# Mutating a minibinder against an iron-molybdenum cofactor biosynthesis protein

The target was a dinitrogenase iron-molybdenum cofactor biosynthesis domain-containing protein from a Syntrophomonadaceae bacterium.

Target sequence: MKNIAICSSDDKPTAMVDGRFGRCPYFMVWNCDSSEFKSVENTGIDAAHGAGTGAAQVLLQNKVGAILTTRIGPKAFQVLNAAGIKVYQGQDDISVQELLEKYLNQQLQELKQPNN

Starting minibinder, 91 residues: SIREIIEQIKNTEDLEEKRRLLLELIEAVENEKFDDAFQESLDNFRRYIRENGKSEAEFFEGLDEEELVDQARLLVAIIEVYLEEEEEANQ

Predicted starting complex, target first:
Amino acid sequence: MKNIAICSSDDKPTAMVDGRFGRCPYFMVWNCDSSEFKSVENTGIDAAHGAGTGAAQVLLQNKVGAILTTRIGPKAFQVLNAAGIKVYQGQDDISVQELLEKYLNQQLQELKQPNN
Amino acid sequence: SIREIIEQIKNTEDLEEKRRLLLELIEAVENEKFDDAFQESLDNFRRYIRENGKSEAEFFEGLDEEELVDQARLLVAIIEVYLEEEEEANQ
């Protein structure tokens, strides 16, 4: 089963969500099989262009099949969708752990189009 | 052409051919003079590969079938987004 990524402000599951896809400093990656998080630094965050494409590469290399994000632009959405990564609507005012719990309880909507 | 390479990638099921076509696609795009935004997006895609200490050929060779398919879809998606924008900007 592919992993779940969450845009995060820090490298811990207790961190607040940073739902800016492409610009969040970390992805918290949940392994659905082992029920463990790992943190992955978003090293492409500083690019003037293509921050979303760099983030997409990070997600694929970490076997991510779904990302929970609050905001995503049209280019990033198109790239993720074409790469087979599903996008779910997150929120910024909770922790990464809390957002994951909402996802696992089927409380998040899959985005069918960009929201930024 | 870049578009012909993309169509071949989409239509091939042979993993070795897909690896070869991906390398051909990168070279073809690198030889074109695209705008700065496209070049930066391509550089971001390639930067992660280089930071892992591998050539593109070594990177693609190390991928299993699912990973290779995912990487092909990503690279094609990046290029198609920017090719579409180039066509719109020239209207």
């Amino acid at each position: 089963m592919k992993n779940i990524a969450i845009c995060s402000s820090d490298d811990k599951p207790t961190a607040m969500v940073d739902g800016r896809f492409g610009r969040c400093p970390y992805f918290m990656v949940w392994n659905c099989d082992s029920s463990e998080f790992k943190s992955v630094e978003n090293t492409g965050i500083d690019a003037a262009h293509g921050a979303g494409t760099g983030a997409a590469q990070v997600l694929l290399q970490n076997k991510v099949g779904a990302i929970l994000t609050t905001r995503i632009g049209p280019k990033a959405f198109q790239v993720l969708n074409a790469a087979g990564i599903k996008v779910y609507q997150g929120q910024d005012d909770i922790s990464v752990q809390e957002l994951l719990e909402k996802y696992l309880n089927q409380q998040l909507q899959e985005l069918k189009q960009p929201n930024n | 052409s870049i578009r012909e390479i993309i169509e071949q990638i989409k239509n091939t099921e042979d993993l070795e051919e897909k690896r070869r076509l991906l390398l051909e696609l990168i070279e073809a795009v690198e030889n074109e003079k695209f705008d700065d935004a496209f070049q930066e997006s391509l550089d971001n895609f390639r930067r992660y590969i280089r930071e892992n200490g591998k050539s593109e050929a070594e990177f693609f060779e190390g991928l299993d079938e699912e990973e290779l398919v995912d990487q092909a879809r990503l690279l094609v998606a990046i290029i198609e987004v920017y090719l579409e924008e180039e066509e719109e900007a020239n209207q």

The site included a small-residue loop at target G50, A51 and G52, a helical stretch from T53 to Q61, and another from K75 to A83. Target lysines K2, K63 and K75 supplied positive charge. The binder faced this surface with helices 3 and 5. All structures and binding effects here were computed rather than measured, and may be mistaken.

## S41E/Y48F

Predicted affinity increased with S41E/Y48F, which became the working design. Binder S41 had only grazed the target, whereas E41 hydrogen-bonded to the backbone of target A51 and T53 and to the T53 side chain. Glutamate's length and its ability to accept hydrogen bonds probably suited this spot. Binder F48 kept the tyrosine's contacts with target Q57, V58 and Q61, while binder Y82 gained a hydrogen bond to the target A51 backbone. Neither mutation was tested alone.

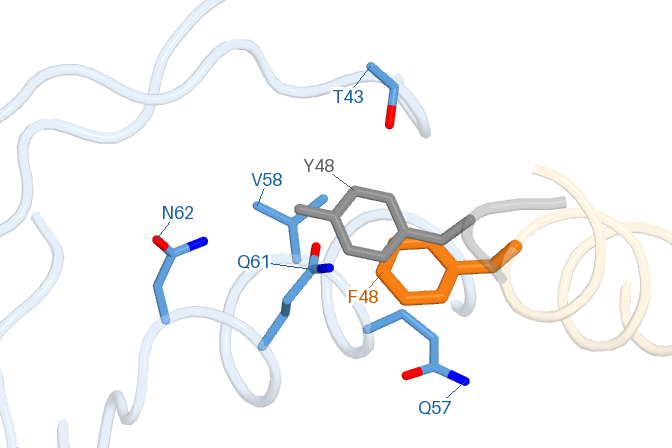
Y48F beside target T43, Q57, V58, Q61 and N62, with the old side chain gray, the new one orange and target residues blue. In every panel, a dashed line is a polar contact in that particular model; some don't hold up in repeat predictions, and the text doesn't count them.

## L74I

Computed binding went down with L74I, and it was not kept. Like leucine, isoleucine lay against target A56, Q57 and L60, and it also reached V79. However, binder R73 lost target A83, and binder Y82 no longer rested on target A51. Branching closer to the backbone may have disturbed the fit of helix 5.

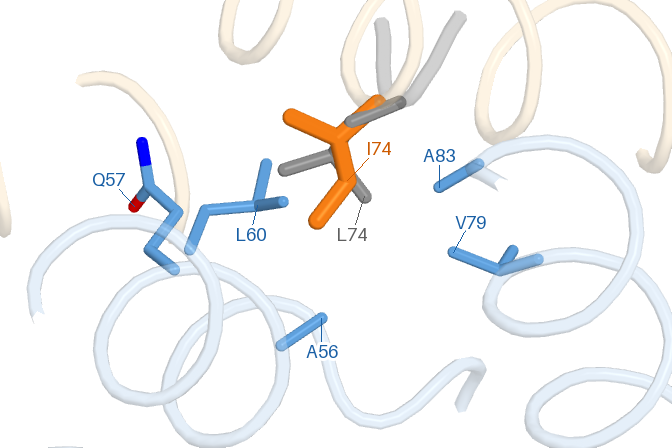
L74I with target A56, Q57, L60, V79 and A83.

## V81D/Y82F

V81D/Y82F was predicted to be severely damaging and was dropped. Binder D81 traded valine's packing against target K75 and Q78 for a salt bridge to K75. Binder F82, lacking the hydroxyl, lost the hydrogen bond to target A51 and all steady contact, and binder E41 lost its bonds to the target backbone. The salt bridge apparently could not compensate.

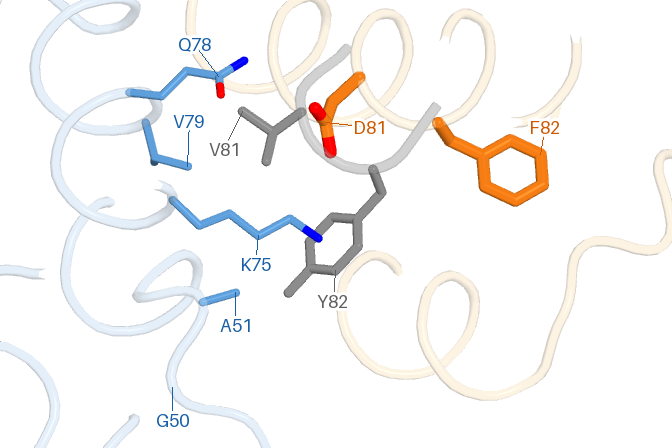
V81D/Y82F with target G50, A51, K75, Q78 and V79.

## F48I/L74I/V81L

Predicted affinity was much lower for F48I/L74I/V81L, so the working design stood. Binder I48 touched target G54 and Q57 but gave up V58 and Q61. Binder I74 exchanged target Q57 for V79 and A83, while binder L81 kept valine's partners. The hydrogen bond from binder Y82 also disappeared. All three replacements were hydrophobic, suggesting that shape mattered too.

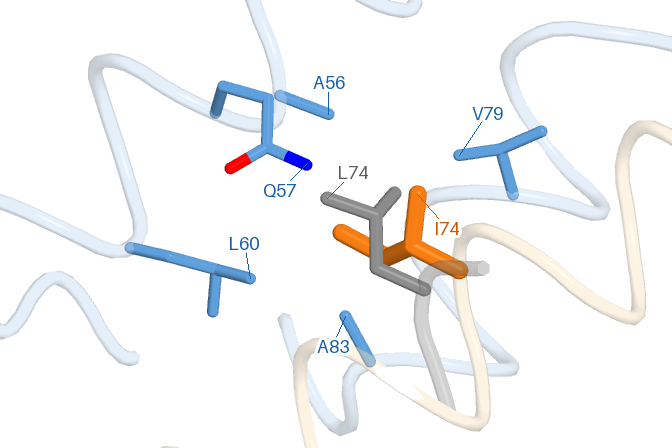
L74I in this design, with target A56, Q57, L60, V79 and A83.

## A37E

With A37E, computed binding went up, and the mutation was carried forward. Binder A37 had no steady contact in the working design, but glutamate formed a salt bridge with target K75. As a lone mutation it earned the credit, probably because the new charge pair outweighed the loss of target V58 by binder F48.

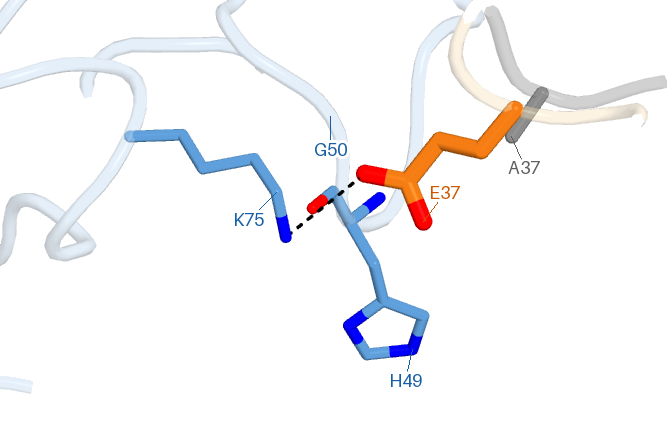
A37E with target H49, G50 and K75.

## I26L/N44E/A77G

I26L/N44E/A77G was predicted to be advantageous, and all three joined the working design. Binder E44 extended asparagine's contact with target T53 to G54, where the lack of a side chain allows close approach. Binder G77 only brushed target V79 and A82, whereas alanine had sat against V79. Binder position 26 had no steady contact either way. N44E offered a plausible explanation, but was not isolated.

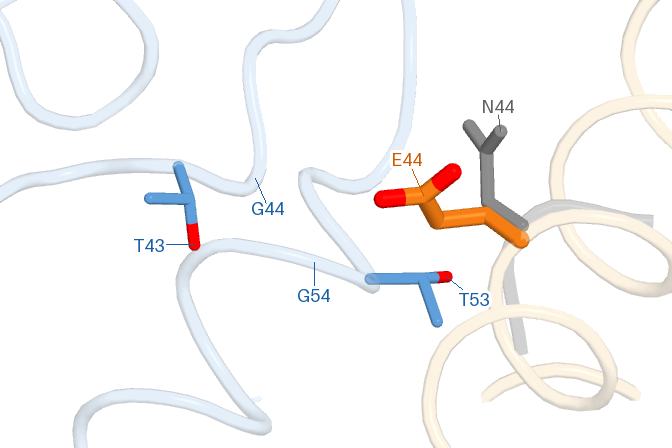
N44E with target T43, G44, T53 and G54.

## F48H/I78N/Y82S

Predicted affinity decreased sharply with F48H/I78N/Y82S, which was discarded. The binder could not be placed reliably, so its new contacts were unknown. The original side chains had together covered target A51, T53, Q57, Q61, K75 and V79, and more polar replacements probably removed too much hydrophobic surface.

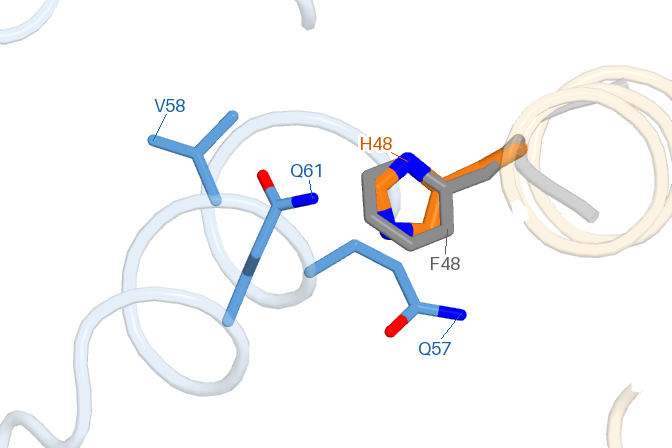
F48H laid onto the earlier design's pose, with target Q57, V58 and Q61.

## I49D/E56D

I49D/E56D gave lower predicted affinity and was set aside. Neither position had a steady target contact before or after. Binder F45 and R47 gained hydrogen bonds, but binder Y82 let go of target A51, and F45 of target T53. The effect was presumably indirect.

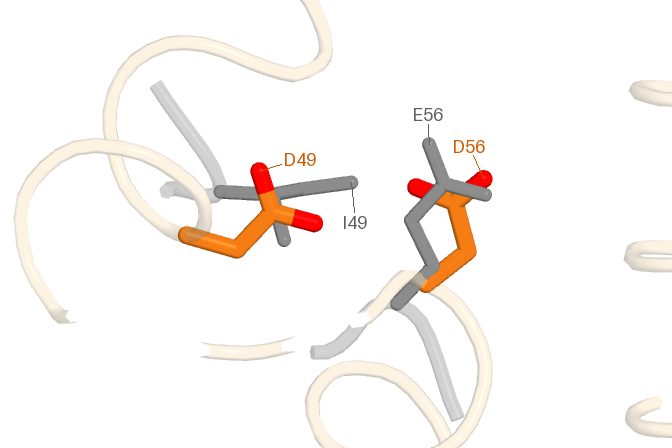
I49D/E56D, with no target residue close enough to draw.

## I49D/E58A

Computed binding went down for I49D/E58A, which was also dropped. Neither position engaged the target, and the only change, a backbone hydrogen bond from binder F45 to target Q57, did not explain the result.

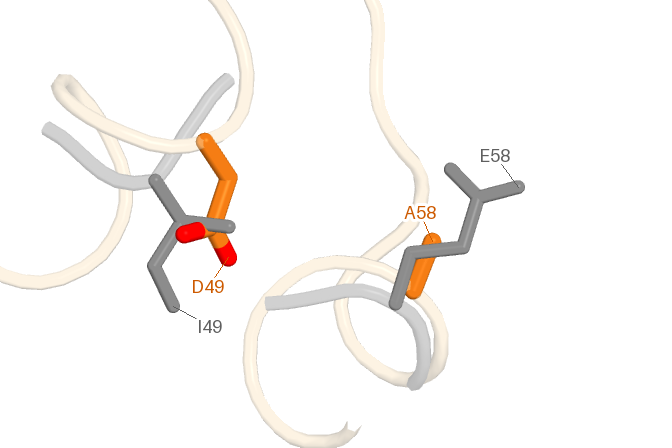
I49D/E58A, with no target residue within drawing range.

## E44D/F48A/Y82K

E44D/F48A/Y82K was predicted to be highly damaging and went no further. The shorter binder D44 lost target T53 and scarcely reached G54. Binder A48 still met target Q57 and Q61, though without a ring to cover them. Binder K82 made no steady contact, and binder E41 lost its hydrogen bond to target A51. Any of these losses could have contributed.

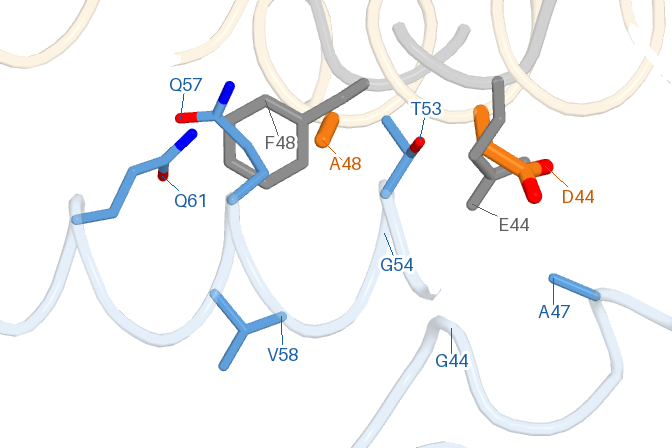
E44D/F48A with target G44, A47, T53, G54, Q57, V58 and Q61.

## L23A/D64N

L23A/D64N was predicted to be tolerated, but offered no gain and was not adopted. Neither the helix 2 position nor the loop position held the target before or after, consistent with the neutral result.

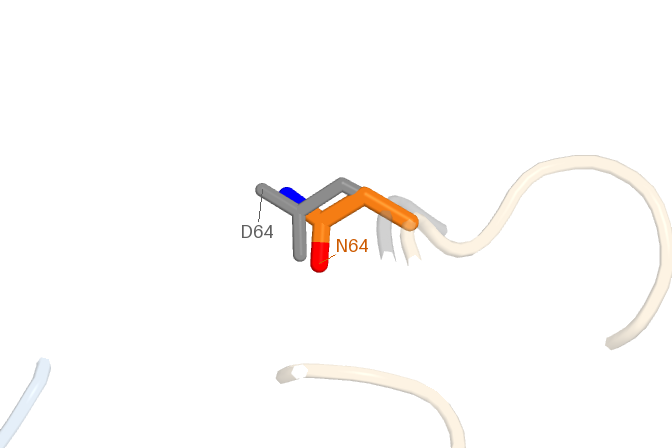
D64N, with no target residue near enough to show.

## R47S/A57R

Predicted affinity was about the same with R47S/A57R, and the working design stayed. The pair moved a positive charge from helix 3 to helix 4, with no steady target partner at either position.

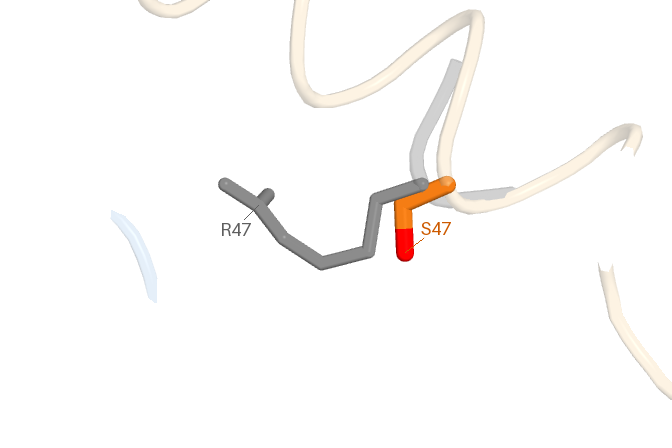
R47S, with no target residue close enough to draw.

## E67L/V81K

Computed binding went down steeply with E67L/V81K, which was rejected. Binder L67 touched target K63 but could not keep the salt bridge. Binder K81 retained target Q78 and lost K75, perhaps through charge repulsion. The binder shifted, and although its D64 now paired with target K63, its E41 lost the hydrogen bonds to target A51 and T53.

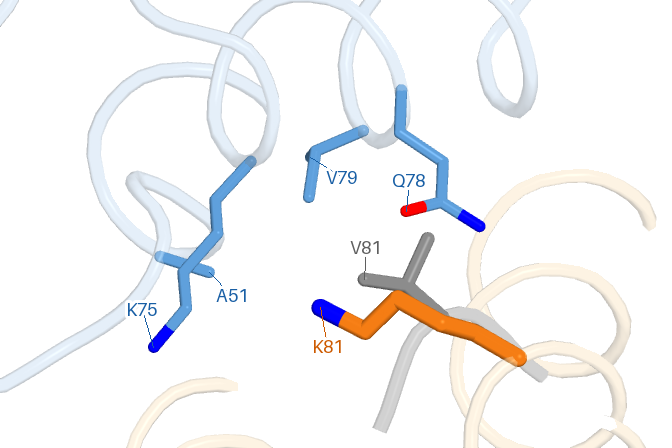
V81K with target A51, K75, Q78 and V79.

## I49D/E84K

Predicted affinity decreased with I49D/E84K, and neither was kept. Neither original residue had steady contact, and only binder K84 now grazed the target, at Q78. Binder F45 lost its packing against target T53 and Q57, and binder L74 lost target A56. Every design containing I49D fared worse, suggesting that aspartate, a charged residue and poor helix former, unsettled helix 3, though it was never tried alone.

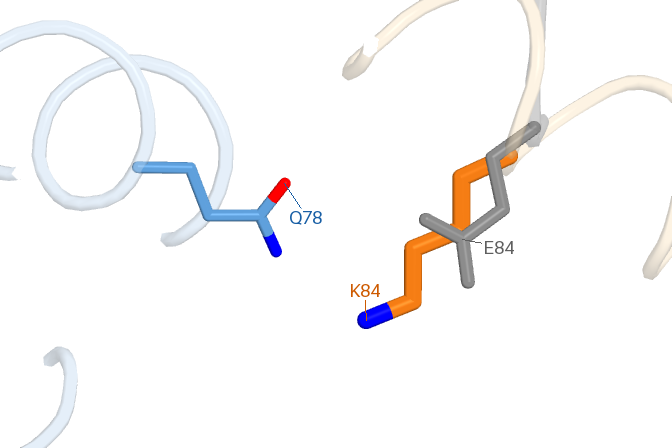
E84K with target Q78.

## E41K/F48Y/E66I

For E41K/F48Y/E66I, predicted affinity was far lower, and the design was abandoned. Binder K41 touched target A51 and V79 but could not accept the hydrogen bonds that glutamate had. Binder I66 lost the salt bridge to target K2, while binder Y48 regained target V58. The binder moved, and its E37 lost the salt bridge to target K75. Removing two acids from a face opposite lysines probably cost the most.

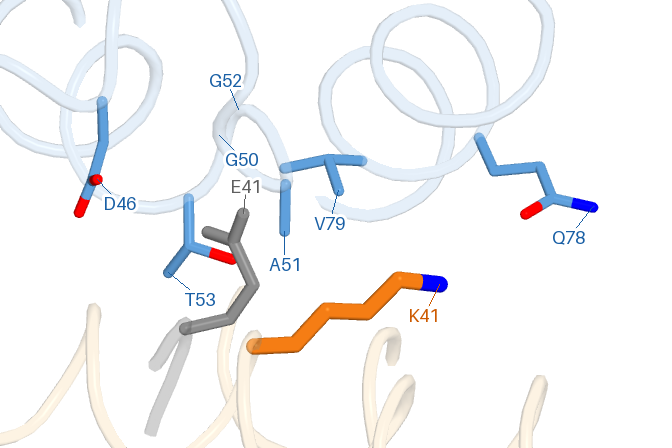
E41K with target D46, G50, A51, G52, T53, Q78 and V79.

## F45K/R73L

F45K/R73L was predicted to be damaging and was left out. Binder F45 had rested against target T53 and Q57, which lysine only skimmed, and binder Q71 lost its hydrogen bond to Q57. Binder L73 met target A83 more closely than arginine had, apparently without making up for the missing ring.

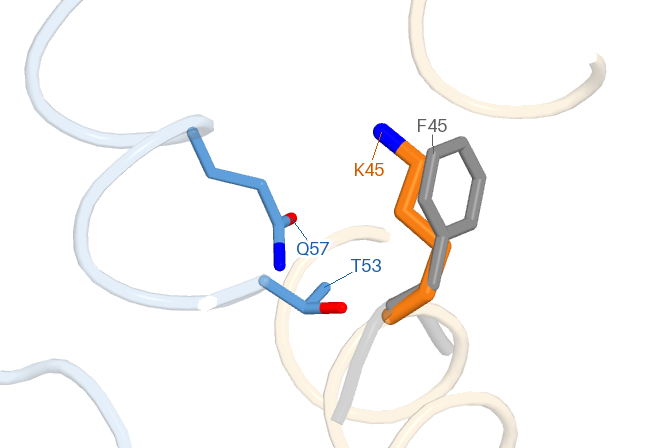
F45K with target T53 and Q57.

## F59R

Computed binding was essentially unchanged by F59R, which was not retained. Binder F59 had touched target Q61 at the start but had no steady contact by this stage, and arginine made none either.

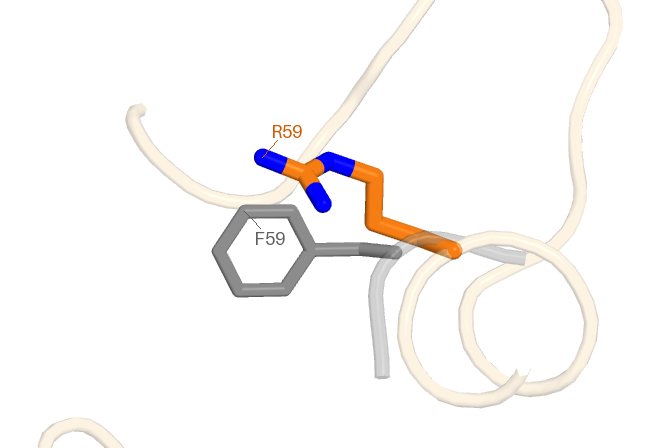
F59R, with no target residue within drawing range.

## V69L

V69L was predicted to be tolerated, leaving the working design as it was. Neither side chain engaged the target, and binder L74 lost target A56 at no evident cost.

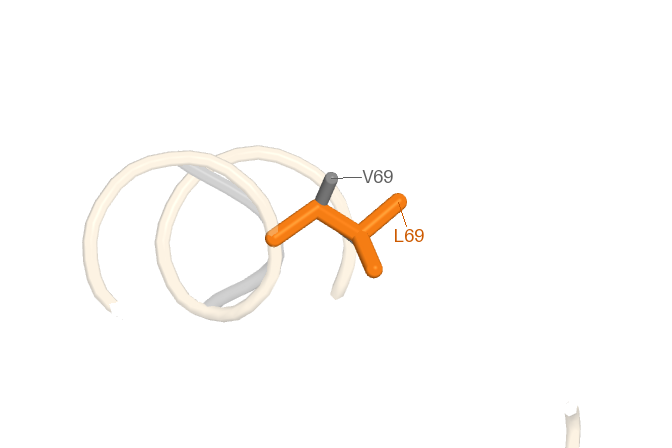
V69L, with no target residue near enough to show.

## E41R/G77P/E85S

Predicted affinity decreased greatly with E41R/G77P/E85S, which was discarded. No dependable binding arrangement emerged. The mutations removed the binder acids that had held target A51, T53 and K75, and put a proline inside helix 5. Lost bonds, a distorted helix or both could have been responsible.

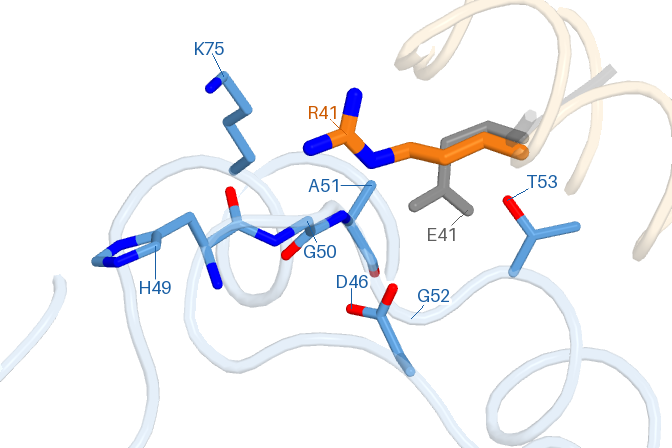
E41R laid onto the earlier design's pose, with target D46, H49, G50, A51, G52, T53 and K75.

## The final design

The best design carried I26L/A37E/S41E/N44E/Y48F/A77G. Its predicted affinity was much higher than at the start, and its interface was modelled with confidence.

Final sequence: SIREIIEQIKNTEDLEEKRRLLLELLEAVENEKFDDEFQEELDEFRRFIRENGKSEAEFFEGLDEEELVDQARLLVGIIEVYLEEEEEANQ

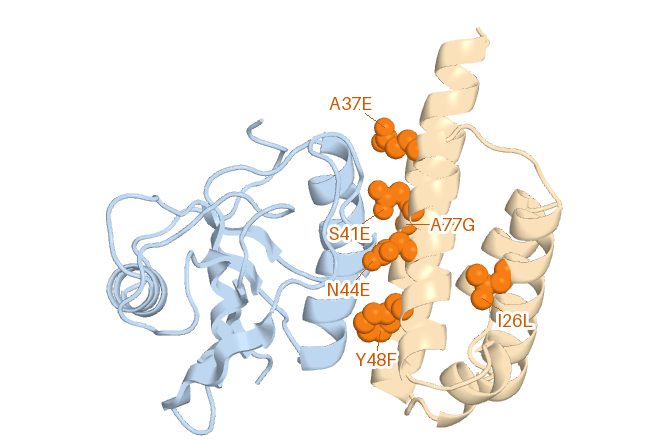
The final complex, with the target pale blue, the binder pale orange and side chains that differ from the start as orange spheres.

## What this target wants from a binder

The predictions favored an acidic binder face. Binder E37 and E85 paired with target K75, binder E66 and D70 with target K2, and binder E67 with target K63. Around target A51 and T53, they favored hydrogen bonding by a glutamate at binder position 41 and a tyrosine at 82, with binder E44 lying over target T53 and G54.

Against the target helices, the favored binder had aromatic F45 and F48 and aliphatic L74, I78 and V81. Only the preferences for E37 over alanine and L74 over isoleucine came from single mutations, so the others were less certain.

The predictions argued against positive charge at binder positions 41, 45, 81 and 82, shrinking the aromatic residues or removing the Y82 hydroxyl, and placing aspartate at 49 or proline at 77.